Designing a minibinder against an actinomycete COQ10 START domain protein

The target was a coenzyme Q-binding protein COQ10 START domain-containing protein from Actinomycetota.

Target sequence: MIYFLAEFVTSKGCGMADASKAGLTDSIIIDASVNAIMETLLDFESYPDWMSGVVEVEVIKRDKKKRGTQVRYVVDAILTKVNYTLDYTYKEKENKIETAYVEGDLDDCSSWYKLEALDDDRTEVTYHYEVAYSIPRALLNPLTKRLLKSVDKRVMNSSLNDLKKRCVLES

Starting binder: MKKYSEEEKEFAQKFFFQIAYNFLKDPLDDNEEDLKALKIQIKSMREFFDSEEDYKKYLKELLEKVKESQ

All structures and outcomes here were computed, and no affinity was measured.

1. The first variant carried A12F, K14N and Q18Y. Binder A12 had touched target L139, K14 target L79 and T80, and Q18 target E7 and A77. With these mutations, predicted affinity fell. F12 reached target P136 and A138, N14 kept the same neighbours, and Y18 traded target A77 for F8. Binder Y4 left target A138, suggesting that the added bulk displaced existing packing. The starting binder remained the current lead.

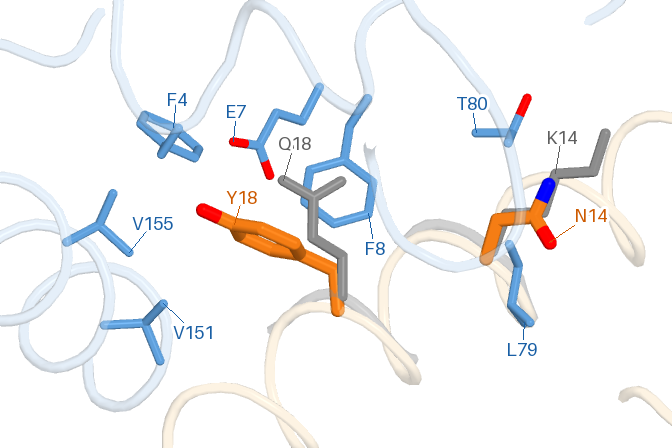
Binder Q18Y and K14N near target E7, F8, L79 and T80, with old side chains gray, new ones orange and target residues blue. These views use one predicted model apiece and draw its polar contacts as dashes; the description keeps to bonds found in a majority of the models.

2. Next came E8R, F16W, D29Y and Q41N. Binder E8 had rested on target C14, F16 had no steady partner, D29 grazed target R154, and Q41 lay against target L147. The variant was predicted to be far worse than the current lead. R8 moved to target M16 and N41 hydrogen-bonded to target T144, but binder N22 lost its bond to target E7. The contacts did not explain so large a drop.

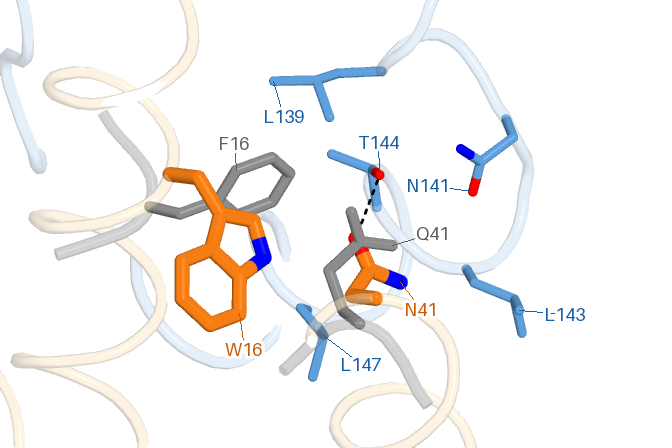
Binder Q41N and F16W beside target L139, N141, L143, T144 and L147.

3. K14G was paired with D26Y. Binder K14 had lain on target L79 and T80, while D26 made a backbone hydrogen bond with target R154. Predicted affinity improved, and the variant became the current lead. Y26 kept that bond, added one to target S52, and packed against target R154, V155 and S158, whereas G14 gave up most contact. A ring offering both nonpolar surface and a hydroxyl was the likelier source of the gain, though neither mutation was tested alone.

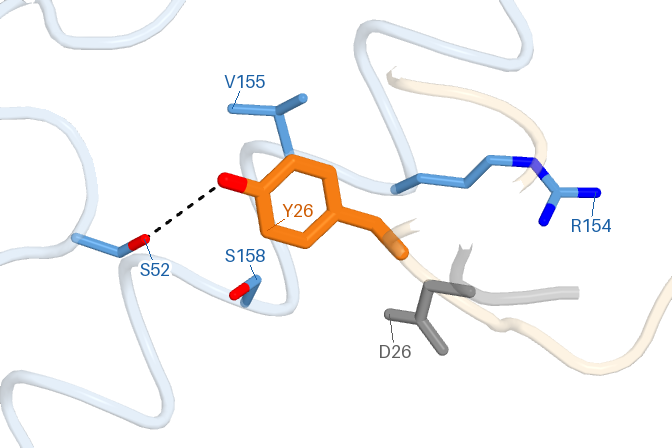
Binder D26Y with target S52, R154, V155 and S158.

4. This variant combined E7K, F23K and D30E. Binder E7 had brushed target G13 and C14, F23 covered target L147, S150, V151 and R154, and D30 formed a salt bridge with that arginine. Binding would probably be compromised, the prediction indicated. K7 met target M16 and E30 preserved the bridge, but K23 brought a positive charge close to target R154. Repulsion and the loss of the ring plausibly outweighed its new hydrogen bond to target S150.

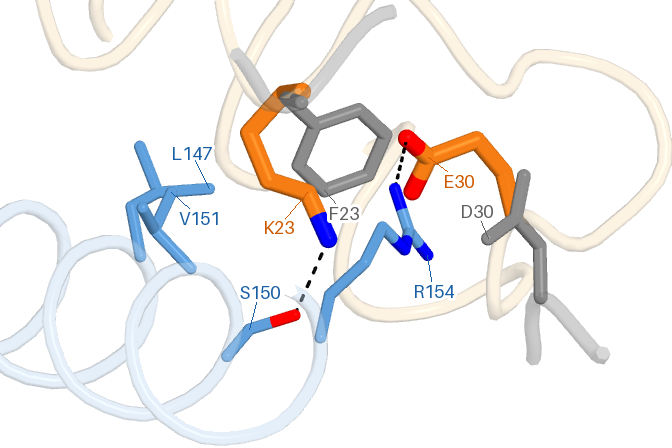
Binder F23K and D30E with target L147, S150, V151 and R154.

5. F17L and Y21K altered two aromatics of the first helix. Binder F17 had packed against target I78 and L79, and Y21 against target I78. The complex was predicted to form far less readily. L17 only skimmed target L79, although K21 still reached target I78. This greasy target loop seemed to prefer broad rings to a smaller or charged side chain.

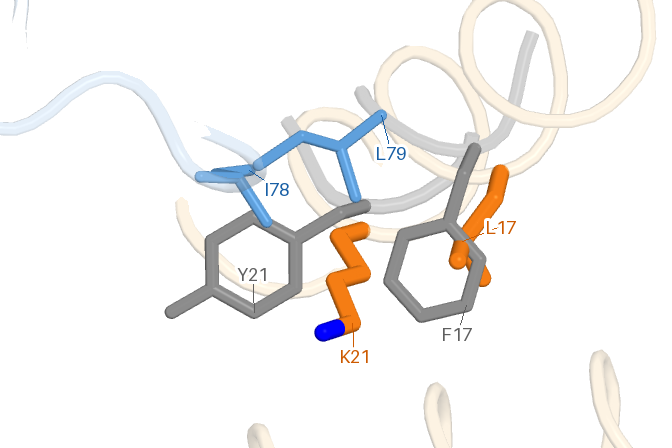
Binder F17L and Y21K with target I78 and L79.

6. Q18V, F23Y and Q41E followed. Binder Q18 had touched target E7 and A77, F23 the target surface from L147 to R154, and Q41 target L143 and L147. The variant was a stronger predicted binder and became the current lead. V18 settled on target F8. Y23 and E41 kept the old packing while adding hydrogen bonds, to target R154 and to target N141 and T144 respectively. Better matching of both nonpolar and polar groups may have helped, but the credit could not be divided.

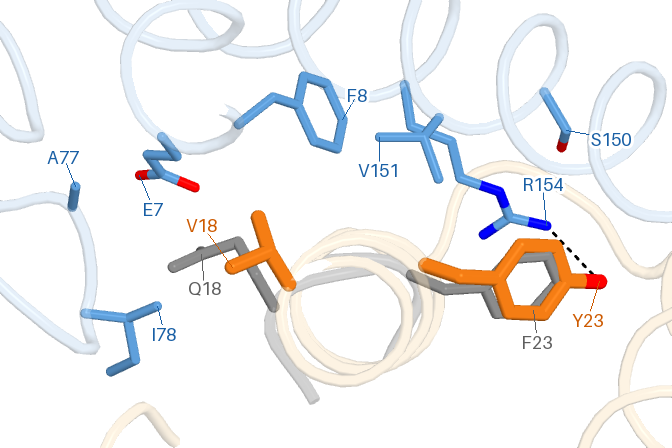
Binder F23Y and Q18V with target E7, F8, A77, I78, S150, V151 and R154.

7. The mutations here were E8I, Y21V, N31Q and I40Y. Binder E8 had contacted target M16, Y21 target I78, and I40 target L143, while N31 hydrogen-bonded to target R146. Predicted affinity fell steeply. I8 left target M16 and Q31 lost the hydrogen bond, while V21 and Y40 kept their partners. Either loss could have mattered, as could the smaller surface that valine offered target I78.

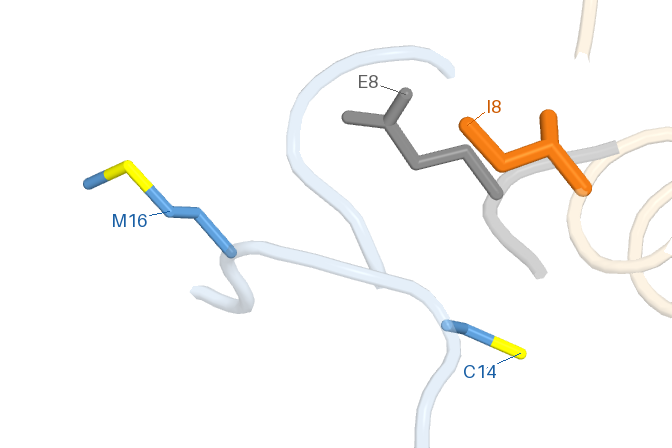
Binder E8I with target C14 and M16.

8. K2S and E52D changed binder residues with no steady target contact. The variant was predicted to be about equivalent to the current lead, which was kept. Neither new side chain engaged the target, as is typical of conservative or small polar changes away from an interface.

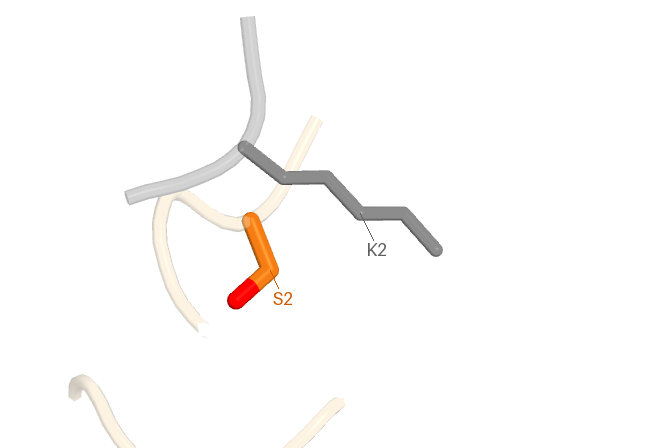
Binder K2S, with no target residue near enough to draw.

9. Y4M and E8Q accompanied F17L. Binder Y4 had leaned on target A138, E8 on target M16, and F17 on target I78 and L79. Predicted affinity was severely compromised. M4 had no lasting contact, Q8 left target M16, and L17 hardly reached either former partner. As in variant 5, leucine appeared too small to replace the ring, though other mutations again confounded the result.

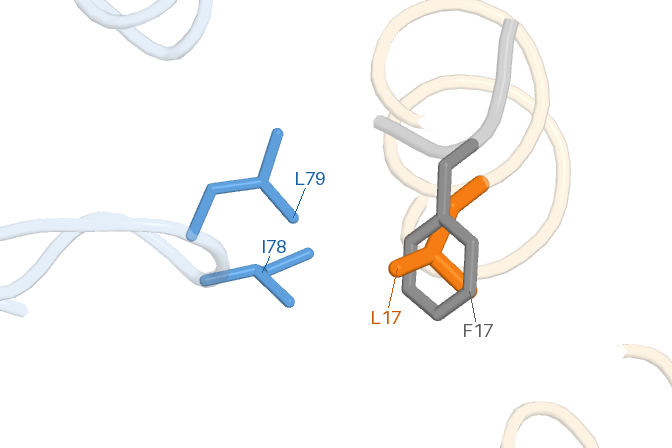
Binder F17L with target I78 and L79.

10. Y4N came with N31E. Binder Y4 had touched target A138, and N31 hydrogen-bonded to target R146. Binding was expected to suffer. E31 formed a salt bridge with target R146, but N4 lost its hold and binder E8 slipped off target M16. The new charge pair apparently could not repay the looser packing near the binder's N-terminus.

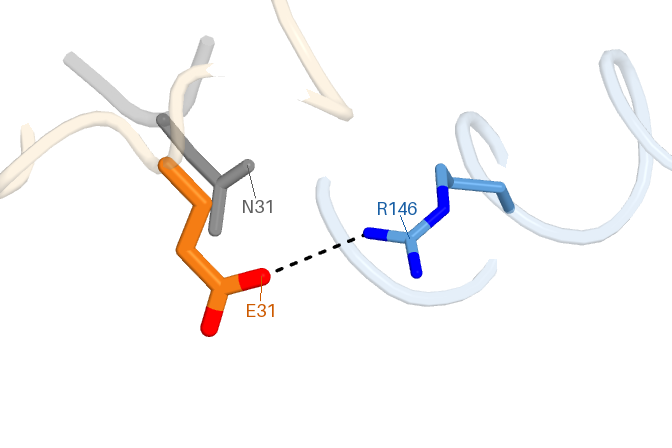
Binder N31E with target R146.

11. This variant held F11L, I19V, L28G and N31D. Binder F11 had contacted target S11, A17 and S134 through P136, I19 target L147 and L148, and L28 target R154 and N157. Binder N31 hydrogen-bonded to target R146. The complex was predicted to form more readily, making this the current lead. L11 sat on target M16 and P136, V19 kept target L148, and G28 nearly let go. D31 formed a salt bridge with target R146, a plausible benefit, although variant 10 showed that such a bridge guaranteed nothing.

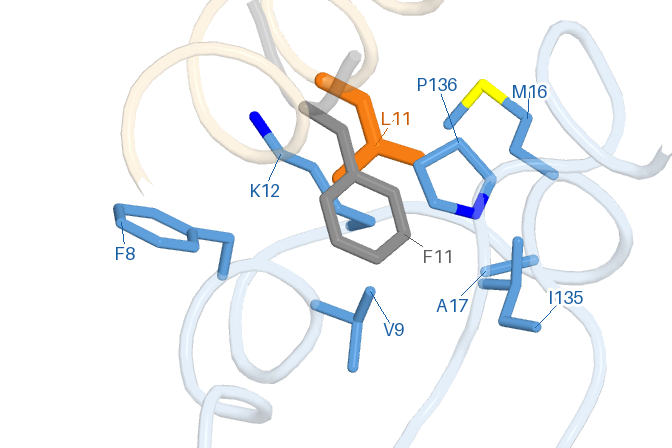
Binder F11L with target residues including F8, M16, A17, I135 and P136.

12. F15V, N22Y, A37E and F48M were tried together. Binder F15 had nestled among target I135, P136, L139 and L148, and N22 touched target V151. Binder A37 faced target L143 and L147, and F48 target A138 and L139. The variant was a far weaker predicted binder. Its pose shifted, E37 and M48 lost steady contact, and V15 no longer reached target P136 or L148. Y22 gained hydrogen bonds to target E7 and the I78 backbone, but these probably could not offset removing rings and placing a charge against leucines.

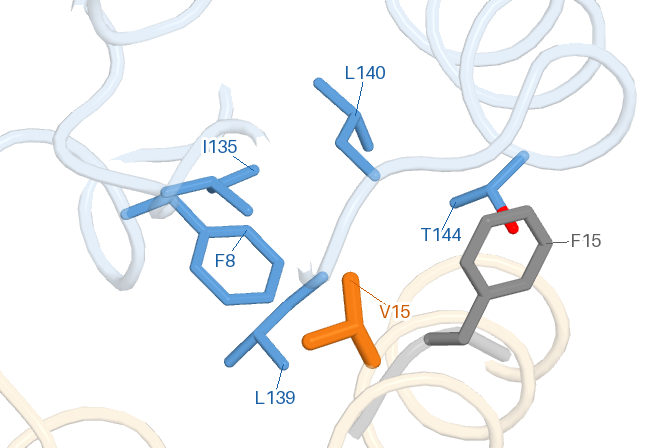
Binder F15V with target F8, I135, L139, L140 and T144, the old binder overlaid on the new pose.

13. L11A, Y23F and P27K came next. Binder L11 had touched target M16 and P136, Y23 packed along target L147 to R154 and hydrogen-bonded to the arginine, and P27 grazed that same arginine. Predicted affinity held roughly steady, so the current lead stayed. A11 retained target P136, and K27 remained peripheral. F23 lost the side-chain hydrogen bond but kept the packing, suggesting that the ring mattered more than the hydroxyl.

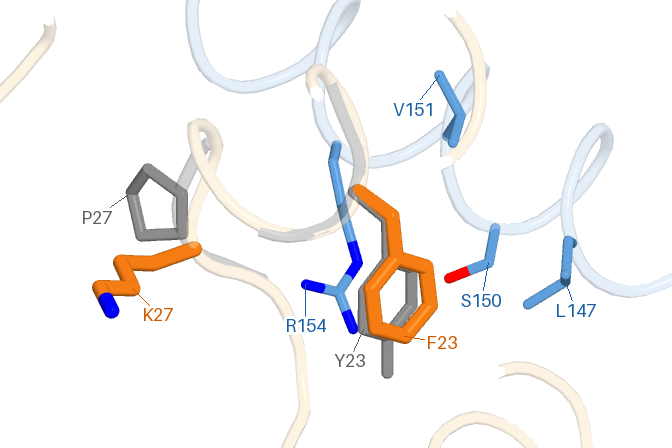
Binder Y23F and P27K with target L147, S150, V151 and R154.

14. E7L, E8M, F15W and Y21W all lay in the first helix. Binder E7 and E8 had contacted target M16, F15 target I135, P136, L139 and L148, and Y21 target I78. Against the current lead, the prediction was far worse. Positions 7, 8 and 11 all lost target M16, W15 exchanged target P136 for T144, and W21 stayed on target I78. Taken with variant 12, this hinted that position 15 needed a close fit, with neither less nor more bulk.

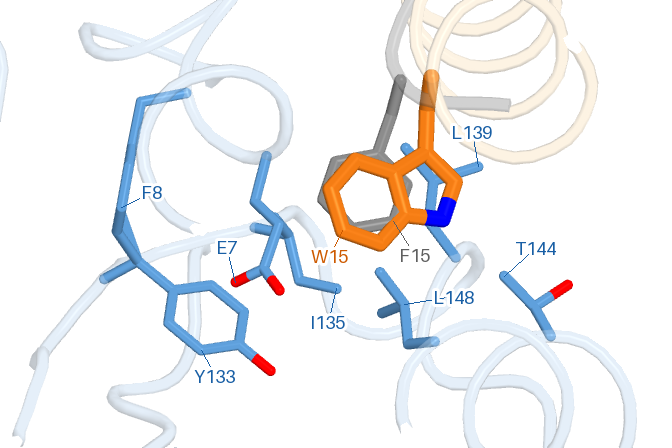
Binder F15W with target residues including F8, I135, L139, T144 and L148.

15. The variant carried F16Y, Y23W and F48T. Binder F16 had skimmed target L139 and L147, Y23 covered target L147 to R154, and F48 rested on target A138 and L139. Predicted affinity was greatly reduced. Y16 and W23 both packed on target L147, but T48 lost contact, the pose moved, and binder D31 lost its bridge to target R146. Both replacements of F48 coincided with a shifted pose, so that ring may have braced the binder.

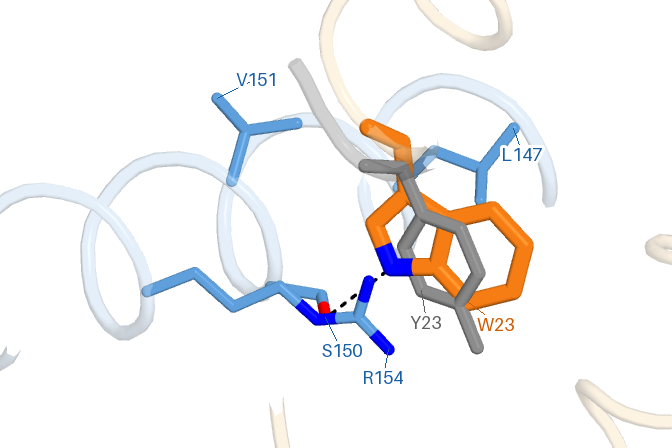
Binder Y23W with target L147, S150, V151 and R154.

16. E10K, K39A and E47Q altered binder positions lacking any stable target partner. Binding was expected to be essentially untouched, and the current lead was retained. The new residues also stayed clear of the target, which probably explained why their changes in charge mattered so little.

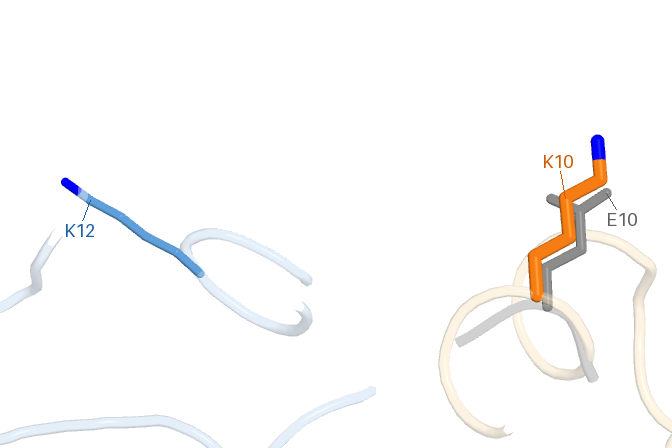
Binder E10K with target K12.

17. L11E, Y23F and E41Q were combined. Binder L11 had touched target M16 and P136, and Y23 the target stretch from L147 to R154. Binder E41 lay on target L143 and L147 and hydrogen-bonded to target T144. The complex was predicted to form about as readily, leaving the current lead in place. E11 kept target P136, F23 kept its packing, and Q41 kept only target L147. The side-chain hydrogen bonds at 23 and 41 therefore seemed dispensable.

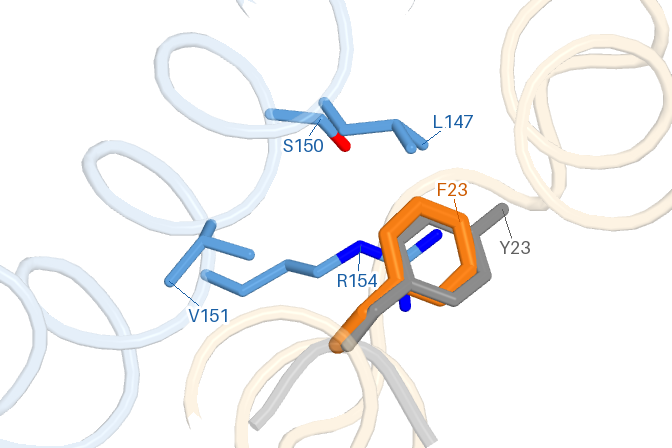
Binder Y23F with target L147, S150, V151 and R154.

The best design was variant 11, predicted to bind far better than the start. It carried F11L, K14G, Q18V, I19V, F23Y, D26Y, L28G, N31D and Q41E.

Final binder: MKKYSEEEKELAQGFFFVVAYNYLKYPGDDDEEDLKALKIEIKSMREFFDSEEDYKKYLKELLEKVKESQ

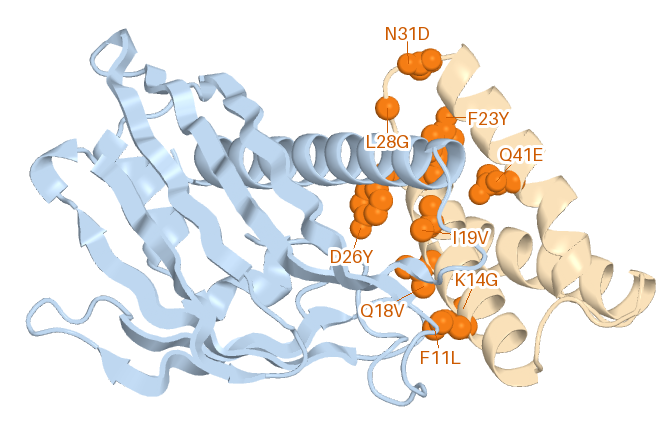
The final complex, with the target pale blue, the binder pale orange and side chains differing from the start as orange spheres.

The predictions favored aromatic rings over the target's nonpolar patches, though every position was changed in company. Binder F15 fitted among target I135, P136, L139 and L148, binder F17 and Y21 covered target L79 and I78, and binder Y4 and F48 flanked target A138. Along the target helix, they favored phenylalanine or tyrosine at binder 23, tyrosine at 26, and small nonpolar residues at 19 and 37. Binder D31 and D34 supplied negative charge for target R146. Position 11 and the noncontacting positions tested were permissive. The predictions argued against shrinking the anchoring rings, enlarging 15 or 23 to tryptophan, replacing binder E8, or placing lysine at 23 beside target R154.